# A nanobody against MoeA: questions and answers on its binding

The target is molybdopterin molybdenumtransferase MoeA from a Planctomycetales bacterium, possibly one domain of it.

Target sequence: MTHDQAKRLFRKAVECLVDEGGPVKERLLIAYASQLSRIAPSELPPKMVSGFDGFQVKLGQDEVVGDRGNAAAEIAKMSDAEASDIARAVFAMFCDLHDIE

Starting nanobody: QVQLVESGGGLVQAGGSLRLSCAASGRSLGFEFVGWFRQAPGKERDIVAAIIDDDGTTYYADSVKGRFTISRDNAKNTVYLQMNSLKPEDTAVYYCNAISDHPDGNRPRYSWGQGTQVTVSS

Predicted structure:
């Protein structure tokens, strides 16, 4: 109801994206694998679920059961600009979840 | 505070094998994420392999699939990268990095270490 777990995971993901040294693709992989991949859609407000699912599709998740770990391959294929766009999308979802306008 | 130390690199002929180790100093007993990365001269640091979640799900870059295996030994608090069928293009400094699963609310982020050099000769 309060979405506390999802809020915490998004906050930690944003911290990985903004504070770590290193290329944006490394920071994105760490943020996703350590934090965002742990979010169940049921932990999100219903209005956010479609956008979050779309985000996960871009990271190579599909309907194949047990093959959720291919995000690193998808991120490796990205340009830095594409990875930066995804990082901005993560920040936008963070703001929506925390009700920051 | 908690540091990761890479070891096991060296010079090896093409087709050979090496096993890299990544060990935490201090009291880290688990990881939410641990990954191996590599940087060849004049190139960006690239992702090689990772253990992505708490059930041990693994990822490999396409260039190393079938040749490299990441594994974890919880008793020794060590993560390994077994590298088989090595090629000259695998020559790089290899680094590990990780995020601890410690419960205190502020997860310690590990600093990048010095890495371990792997050189594959023809």
């Amino acid at each position: 109801m309060t979405h506390d777990q999802a809020k915490r995971l998004f906050r930690k993901a944003v911290e990985c994206l903004v504070d770590e040294g290193g290329p944006v693709k490394e920071r994105l992989l760490i943020a996703y694998a350590s934090q965002l991949s742990r979010i169940a859609p049921s932990e999100l407000p219903p209005k956010m679920v479609s956008g979050f699912d779309g985000f996960q599709v871009k990271l190579g998740q599909d309907e194949v059961v047990g093959d959720r770990g291919n995000a690193a391959a998808e991120i490796a294929k990205m340009s830095d600009a594409e990875a930066s766009d995804i990082a901005r999308a993560v920040f936008a979802m963070f703001c929506d979840l925390h009700d920051i306008e | 505070q908690v540091q990761l130390v890479e070891s096991g690199g060296g010079l090896v002929q093409a087709g050979g094998s090496l096993r890299l180790s990544c060990a935490a100093s201090g009291r880290s007993l688990g990881f939410e994420f641990v990954g191996w990365f590599r940087q060849a001269p004049g190139k960006e640091r690239d992702i090689v392999a990772a253990i992505i979640d708490d059930d041990g799900t693994t990822y490999y870059a396409d260039s190393v699939k079938g040749r490299f295996t990441i594994s974890r030994d919880n008793a020794k608090n060590t993560v390994y990268l077994q590298m088989n069928s090595l090629k000259p293009e695998d020559t790089a400094v290899y680094y590990c990095n990780a995020i601890s699963d410690h419960p205190d609310g502020n997860r310690p982020r590990y600093s990048w270490g010095q890495g371990t050099q792997v050189t594959v000769s023809s």

Structures and binding effects here are all computed, not measured, and may be mistaken; residues are numbered sequentially along each chain.

1. How is predicted binding affected by Tyr59→Trp, a swap in CDR2 of the starting nanobody, the first incumbent? Negatively; the variant is expected to bind worse. Neither Tyr59 nor Trp59 has a reliably modelled position on the target, so the contacts cannot say why. The starting design remains the incumbent.

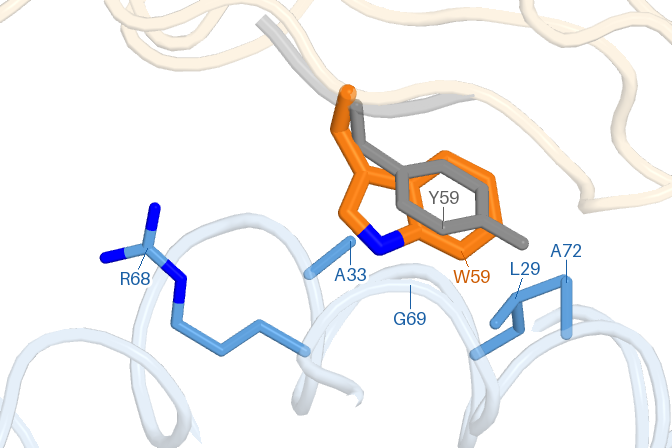
Close-up of Tyr59→Trp, with the old binder (gray side chain) laid onto the new pose (orange side chain) and the target's Leu29, Ala33, Arg68, Gly69 and Ala72 in blue. Here and below, any dashes link polar atoms that lie close in one sampled model; the text counts only contacts that most of the models share.

2. What consequence does Gly56→Asp, also in CDR2, have for the binder's predicted hold on the target? Binding becomes weaker. The swap puts a negative charge where there was no side chain, but again neither version is placed reliably, and the cause stays open. The incumbent is unchanged.

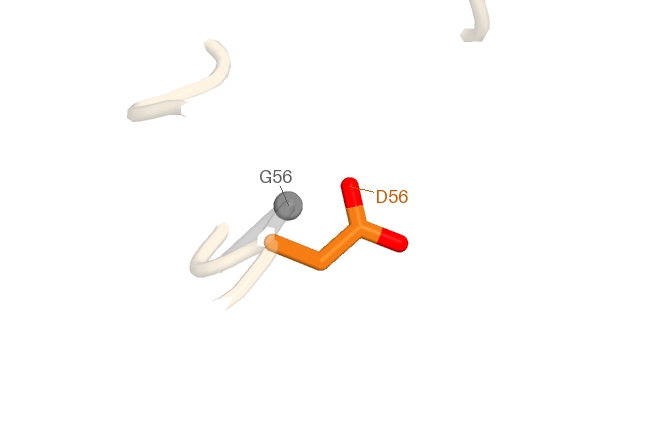
Close-up of Gly56→Asp, with the old binder laid onto the new pose; no target residue is close enough to be drawn.

3. Pick the right word for the predicted binding of the Ile99→Val variant, changed in CDR3: stronger or weaker? Stronger. Ile99 had no dependable placement, whereas Val99 lightly touches the target's Ile30, Ser34 and Gln35. Perhaps a slightly smaller apolar side chain fits better here, though contacts this light are thin evidence. This variant becomes the incumbent.

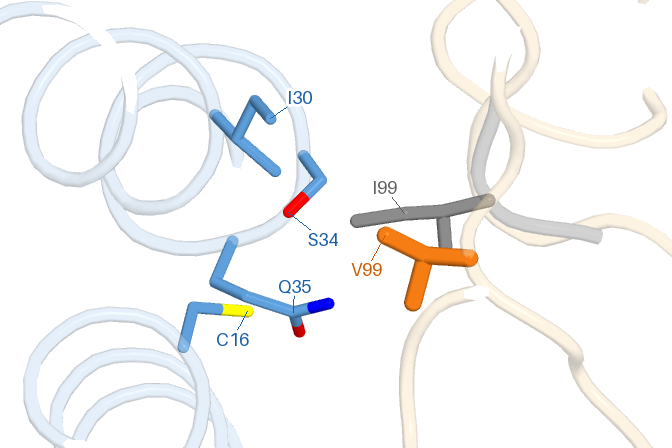
Close-up of Ile99→Val beside the target's Cys16, Ile30, Ser34 and Gln35.

4. With respect to the target, is the Phe33→Leu / Tyr59→Ala / Arg107→Asn variant predicted to bind more tightly than the incumbent? No; binding is much weaker. In the incumbent, CDR1's Phe33 lies against the target's Ala33 and Ser34, CDR2's Tyr59 against its Ala72, and CDR3's Arg107 forms a salt bridge with its Glu20. The variant has no trustworthy pose. Losing aromatic bulk and a positive charge may both matter, but the swaps came together and cannot be ranked. The incumbent stays.

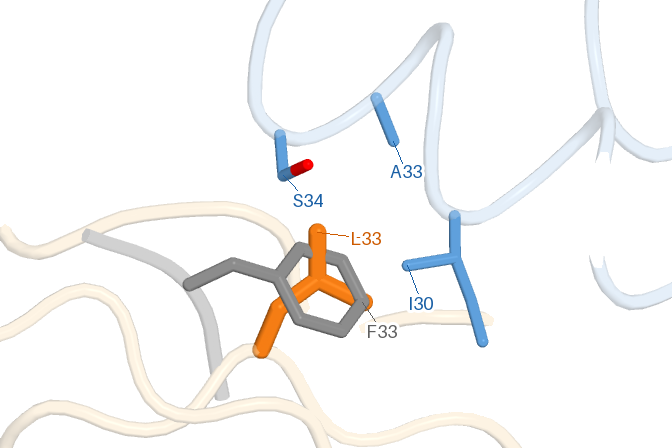
Close-up of Phe33→Leu beside the target's Ile30, Ala33 and Ser34.

5. Would the Ile52→Trp variant, changed in CDR2, be expected to bind the target less well than the incumbent? No, it would bind far better. Ile52 rests on the target's Arg38 and Arg68. Trp52 lies against Ser34 and Arg38, and its side chain hydrogen-bonds to the backbone of Ser34. The binder also shifts: Asp55 gains a salt bridge with the target's Arg38, while Glu44 and Arg45 lose theirs with Lys25 and Glu26. A likely reason is that tryptophan offers both a broad aromatic surface and a polar group. This is the new incumbent.

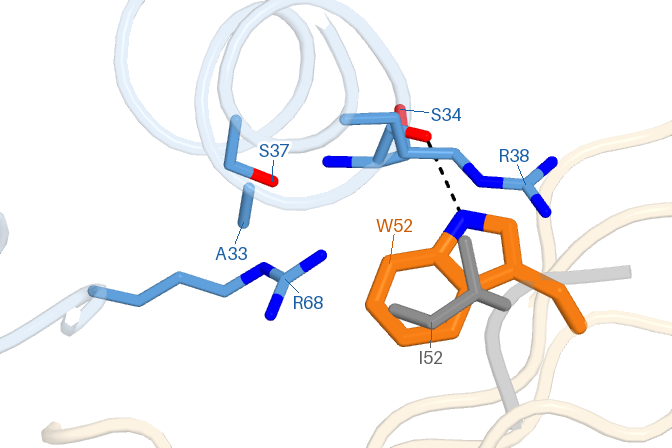
Close-up of Ile52→Trp, with the old binder laid onto the new pose, beside the target's Ala33, Ser34, Ser37, Arg38 and Arg68.

6. True or false: Arg109→Asn, in CDR3, would cost the binder some of its predicted binding to the target? True, and the loss is large. Arg109 forms a salt bridge with the target's Glu15, packs against Glu15, Cys16 and Asp19, and makes a backbone hydrogen bond to Asp19, despite lying near the like-charged Lys12. Asn109 keeps no lasting contact. Asparagine is shorter and uncharged, which plausibly explains much of this. The incumbent stands.

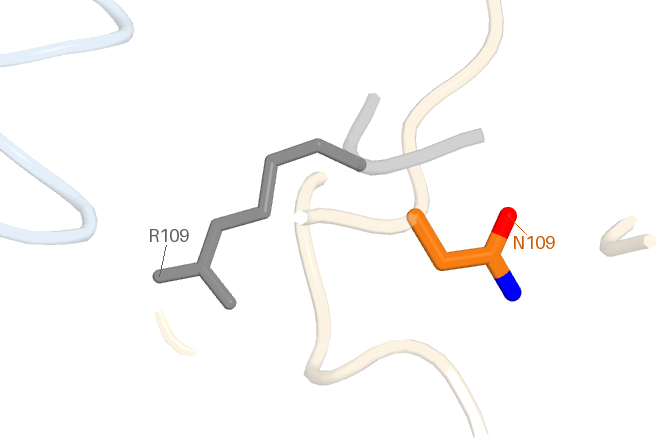
Close-up of Arg109→Asn, with the old binder laid onto the new pose; no target residue is close enough to be drawn.

7. How is predicted binding affected by Phe33→Leu / Arg109→Leu / Tyr110→Asp? Negatively. Leu33 still packs against the target's Ser34 and adds Ala33, but Leu109 loses all of Arg109's contacts. Tyr110 had packed on Gly21, Glu26, Arg27 and Ile30 and hydrogen-bonded to Glu26; Asp110 instead sits near Asp19, another negative charge. That repulsion may contribute, though the three swaps cannot be separated. The incumbent stays.

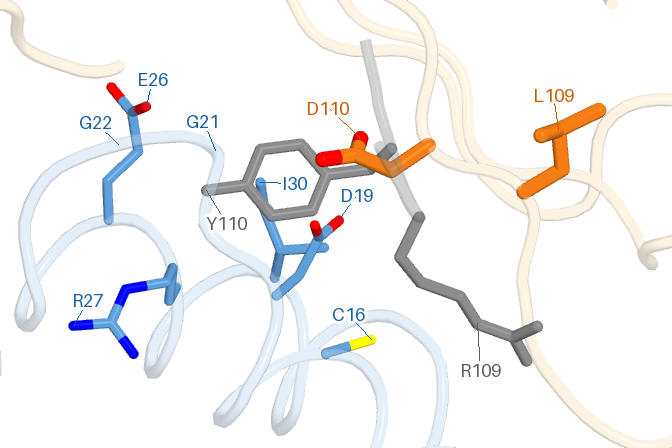
Close-up of Arg109→Leu and Tyr110→Asp beside the target's Cys16, Asp19, Gly21, Gly22, Glu26, Arg27 and Ile30.

8. What consequence does Asp55→Tyr / Thr57→Ser / Val99→Glu have for predicted binding to the target? Binding becomes much weaker. Tyr55 loses Asp55's salt bridge with the target's Arg38, and Ser57 grazes Arg68 where Thr57 grazed Arg38. Glu99 does gain a hydrogen bond to Gln35, but the pose moves, and Arg109's salt bridge with Glu15 goes. Lost charge pairing is a plausible factor, with the blame still shared. The incumbent is kept.

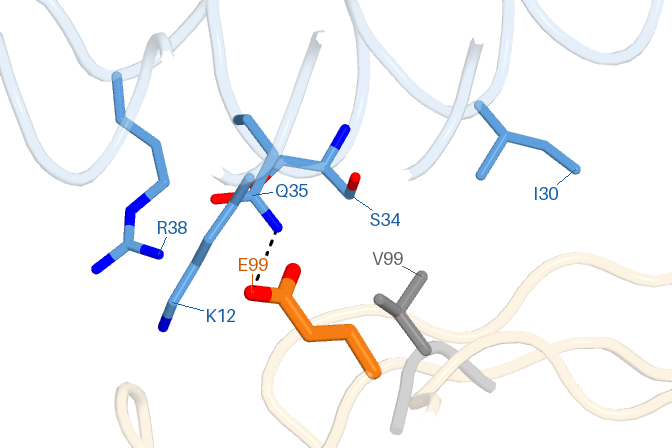
Close-up of Val99→Glu beside the target's Lys12, Ile30, Ser34, Gln35 and Arg38.

9. Pick the right word for the Asp55→His variant's predicted binding: stronger or weaker? Weaker, by a wide margin. Here position 55 changes alone. Asp55's salt bridge with the target's Arg38 disappears, His55 finds no stable partner, and Arg109 loses its salt bridge with Glu15 as well. Histidine lacks the negative charge that suits an arginine, which probably accounts for part of the drop. The incumbent remains.

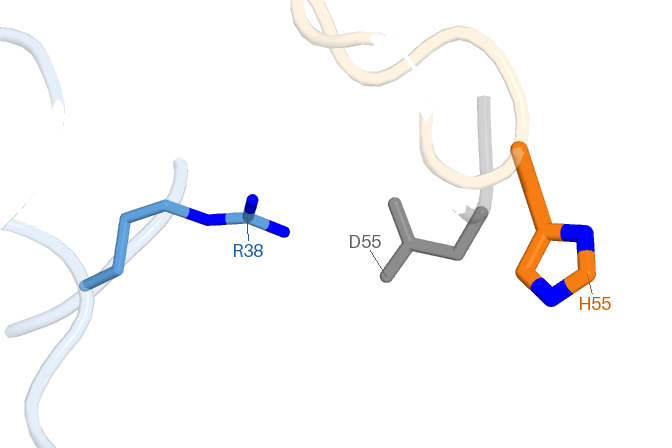
Close-up of Asp55→His beside the target's Arg38.

10. With respect to the target, is the Tyr110→Lys variant, changed in CDR3, predicted to bind more tightly than the incumbent? No; binding is weaker. Lys110 gives up Tyr110's packing and its hydrogen bond to the target's Glu26. It packs on Cys16 and Asp19 instead, and its side chain hydrogen-bonds to the backbone of Cys16. Trp52's hydrogen bond to Ser34 is lost as the pose shifts. The new contacts apparently do not repay the loss of the aromatic ring. The incumbent holds.

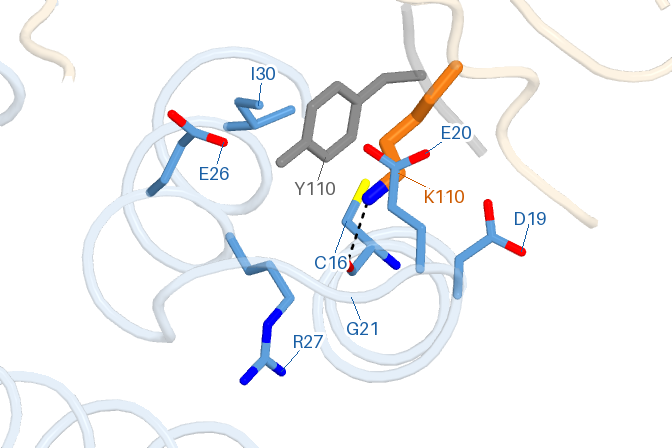
Close-up of Tyr110→Lys beside the target's Cys16, Asp19, Glu20, Gly21, Glu26, Arg27 and Ile30.

11. Would the Tyr59→Ile / Asn97→Trp / Tyr110→Arg variant be expected to bind the target less well than the incumbent? Yes, much less well. Before the swaps, Tyr59 brushes the target's Asp67, Arg68 and Gly69, Asn97 packs on Ile30, and Tyr110 packs around Glu26 and Ile30. Afterwards no reliable pose exists, so the contacts cannot show which swap does the harm. The incumbent stays.

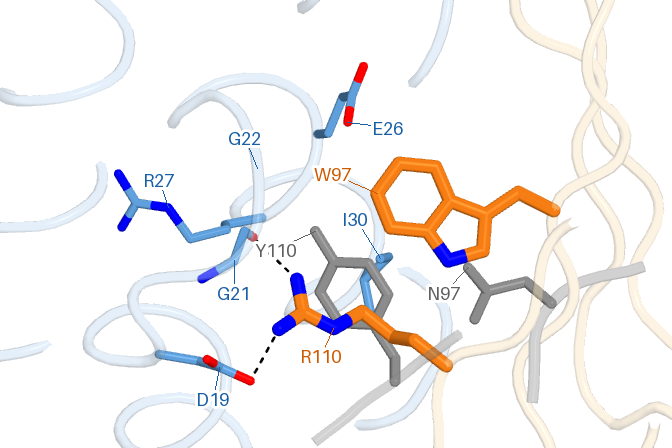
Close-up of Asn97→Trp and Tyr110→Arg beside the target's Asp19, Gly21, Gly22, Glu26, Arg27 and Ile30.

12. True or false: Phe33→Tyr / Asp54→Gly / Tyr110→Trp would cost the binder some of its predicted binding to the target? True; the loss is large. Two swaps exchange one aromatic for another, while Asp54→Gly removes a side chain that forms a salt bridge with the target's Arg38. That lost charge is a reasonable suspect, but with no dependable pose it remains only that. The incumbent is unchanged.

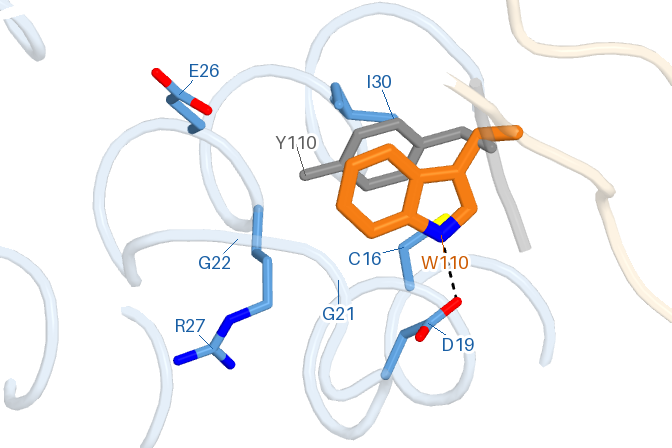
Close-up of Tyr110→Trp beside the target's Cys16, Asp19, Gly21, Gly22, Glu26, Arg27 and Ile30.

13. How is predicted binding affected by Thr57→Glu, in CDR2? It isn't, really. Thr57 only grazes the target's Arg38, whereas Glu57 forms salt bridges with both Arg38 and Arg68, and Tyr59 gains a hydrogen bond to Asp67. Perhaps nearby aspartates already satisfy these arginines, so another negative charge adds little. With no clear gain, the incumbent is retained.

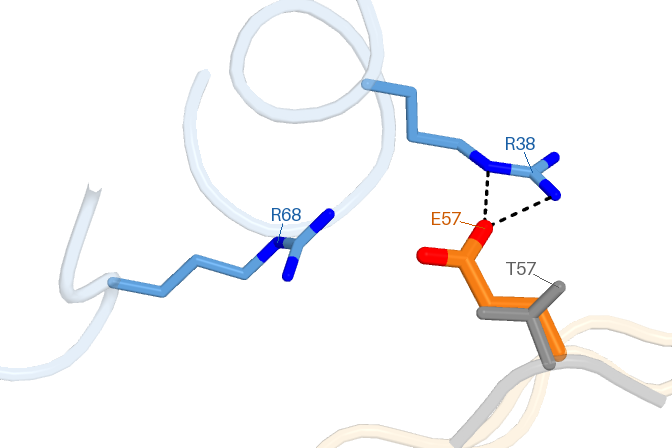
Close-up of Thr57→Glu beside the target's Arg38 and Arg68.

14. What consequence does Glu32→Ser / Asp54→Glu / Thr57→Ile have for predicted binding to the target? Binding becomes much weaker. CDR1's Glu32 has a salt bridge with the target's Lys12 and a hydrogen bond to Gln35; Ser32 merely brushes Ser34. Glu54 bridges to Arg68 instead of Arg38, and Ile57 has only light contacts. Arg109's salt bridge with Glu15 also vanishes. Losing the charge at position 32 may hurt, but it was not tested alone. The incumbent stays.

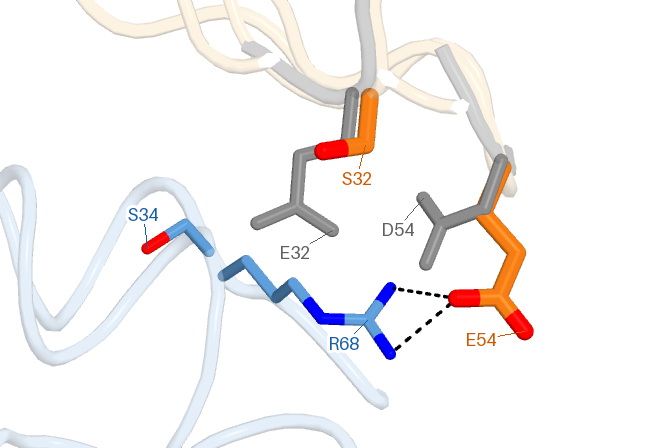
Close-up of Glu32→Ser and Asp54→Glu, with the old binder laid onto the new pose, beside the target's Ser34 and Arg68.

15. Pick the right word for the Arg109→His variant's predicted binding: stronger or weaker? Weaker. His109 retains only a light touch on the target's Asp19, without Arg109's salt bridge to Glu15 or its packing on Glu15 and Cys16. Histidine is shorter and less reliably charged, a likely handicap beside these acids. The incumbent remains.

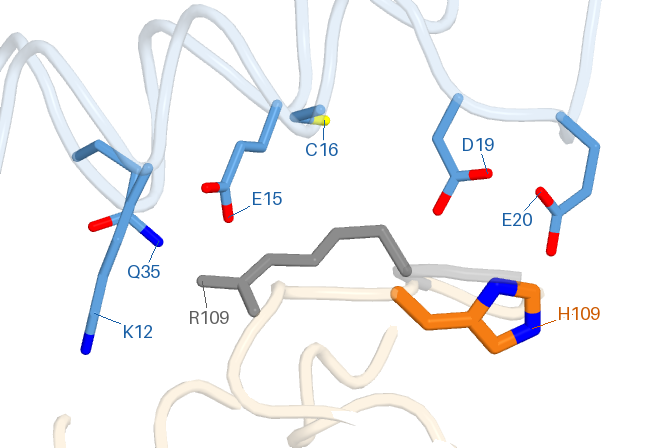
Close-up of Arg109→His beside the target's Lys12, Glu15, Cys16, Asp19, Glu20 and Gln35.

16. With respect to the target, is the Tyr59→Met / Pro108→Leu / Tyr110→Arg variant predicted to bind more tightly than the incumbent? No; binding is far weaker. Yet Met59 packs on the target's Gly69 and Ala72, Leu108 packs on Lys12 and Gln35 and makes a backbone hydrogen bond to Glu15, and Arg110 forms salt bridges with Glu15 and Asp19. Trp52 does lose its hydrogen bond to Ser34, but the contacts as a whole do not explain so large a drop. The incumbent stays.

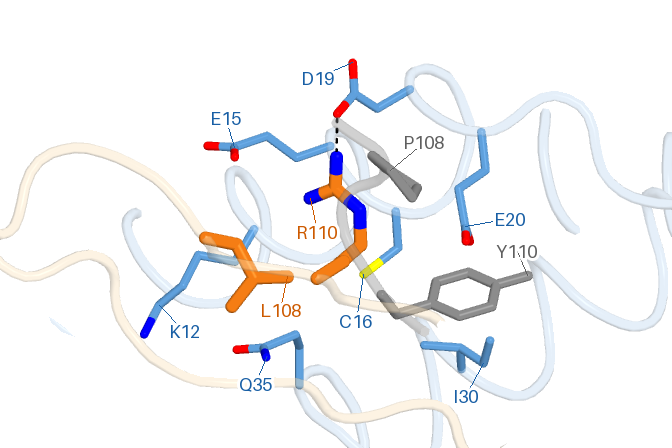
Close-up of Pro108→Leu and Tyr110→Arg beside the target's Lys12, Glu15, Cys16, Asp19, Glu20, Ile30 and Gln35.

17. Would the Glu32→Leu / Phe33→Tyr / Arg109→Gln variant be expected to bind the target less well than the incumbent? Yes, much less well. Leu32 packs on the target's Arg38 but cannot replace Glu32's salt bridge with Lys12. Tyr33 moves from Ser34 to Ala33, and Gln109 keeps none of Arg109's contacts. The loss of two charged side chains probably weighs on binding, in unknown shares. The incumbent holds.

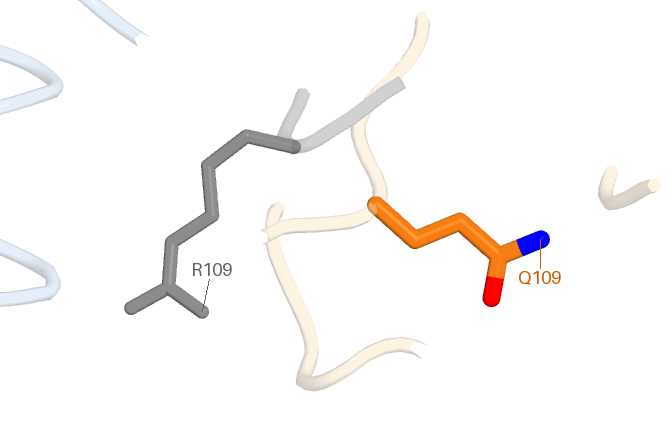
Close-up of Arg109→Gln, with the old binder laid onto the new pose; no target residue is close enough to be drawn.

18. True or false: Thr57→Ser / Pro108→Thr / Tyr110→Ile would cost the binder some of its predicted binding to the target? False; it gains binding. Pro108 barely meets the target's Asp19, while Thr108 packs on Lys12 and Glu15 and hydrogen-bonds to Glu15 through both backbone and side chain. Ile110 trades Tyr110's contacts for packing on Cys16 and Asp19, and Ser57 only skims Arg68. Threonine's added hydroxyl may help, but the swaps were not separated. This variant becomes the incumbent.

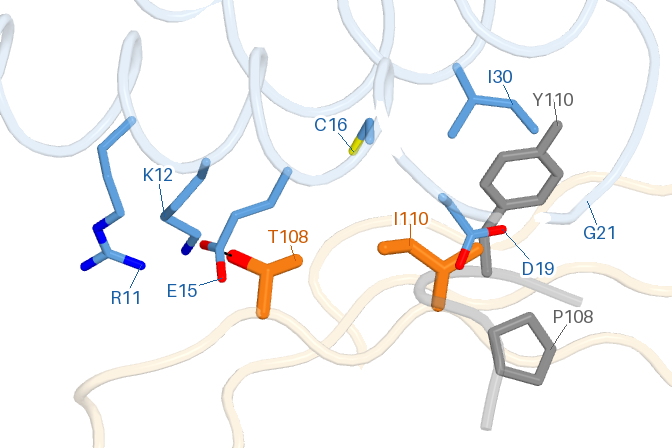
Close-up of Pro108→Thr and Tyr110→Ile beside the target's Arg11, Lys12, Glu15, Cys16, Asp19, Gly21 and Ile30.

That last variant is the overall best, predicted to bind far better than the starting nanobody. It carries Ile52→Trp, Thr57→Ser, Ile99→Val, Pro108→Thr and Tyr110→Ile.

Final nanobody: QVQLVESGGGLVQAGGSLRLSCAASGRSLGFEFVGWFRQAPGKERDIVAAIWDDDGSTYYADSVKGRFTISRDNAKNTVYLQMNSLKPEDTAVYYCNAVSDHPDGNRTRISWGQGTQVTVSS

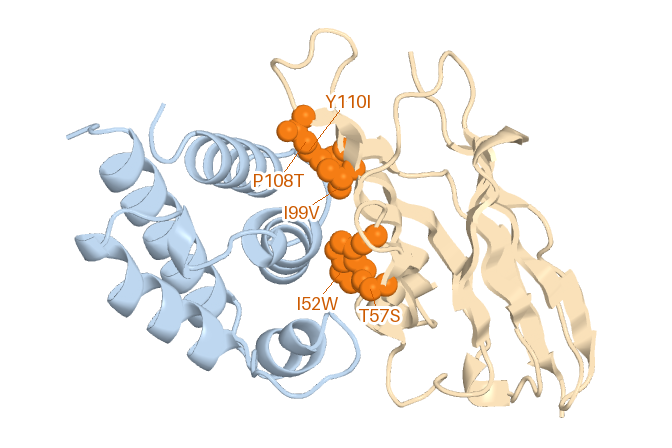
The whole final complex, with the target in pale blue, the binder in pale orange, and the side chains that differ from the start as orange spheres.

What does this target want from a binder? The predictions favor a large aromatic at position 52, where Trp far outdoes Ile; in the final model it packs on the target's Ala33 and Arg68. They favor acids facing the target's basic residues: Asp55 is the best supported, while Asp54 and Glu32 were changed only in company. Position 57 is tolerant, and extra charge there brings no clear gain.

In CDR3, a small apolar Val suits position 99. Thr108 and Ile110 arrive in a winning combination, so their separate worth is unknown. At position 110, Lys does worse alone, and Asp and Arg appear only in losing combinations, so charge there is best avoided. Every replacement of Arg109 loses, two of them as single swaps, though Arg109 has no listed contact in the final model and its role there is uncertain.

Keeping Phe33, Tyr59 and Gly56 is also the safer course: Trp59 and Asp56 fare worse alone, while alternatives at 33 appear only in losing combinations.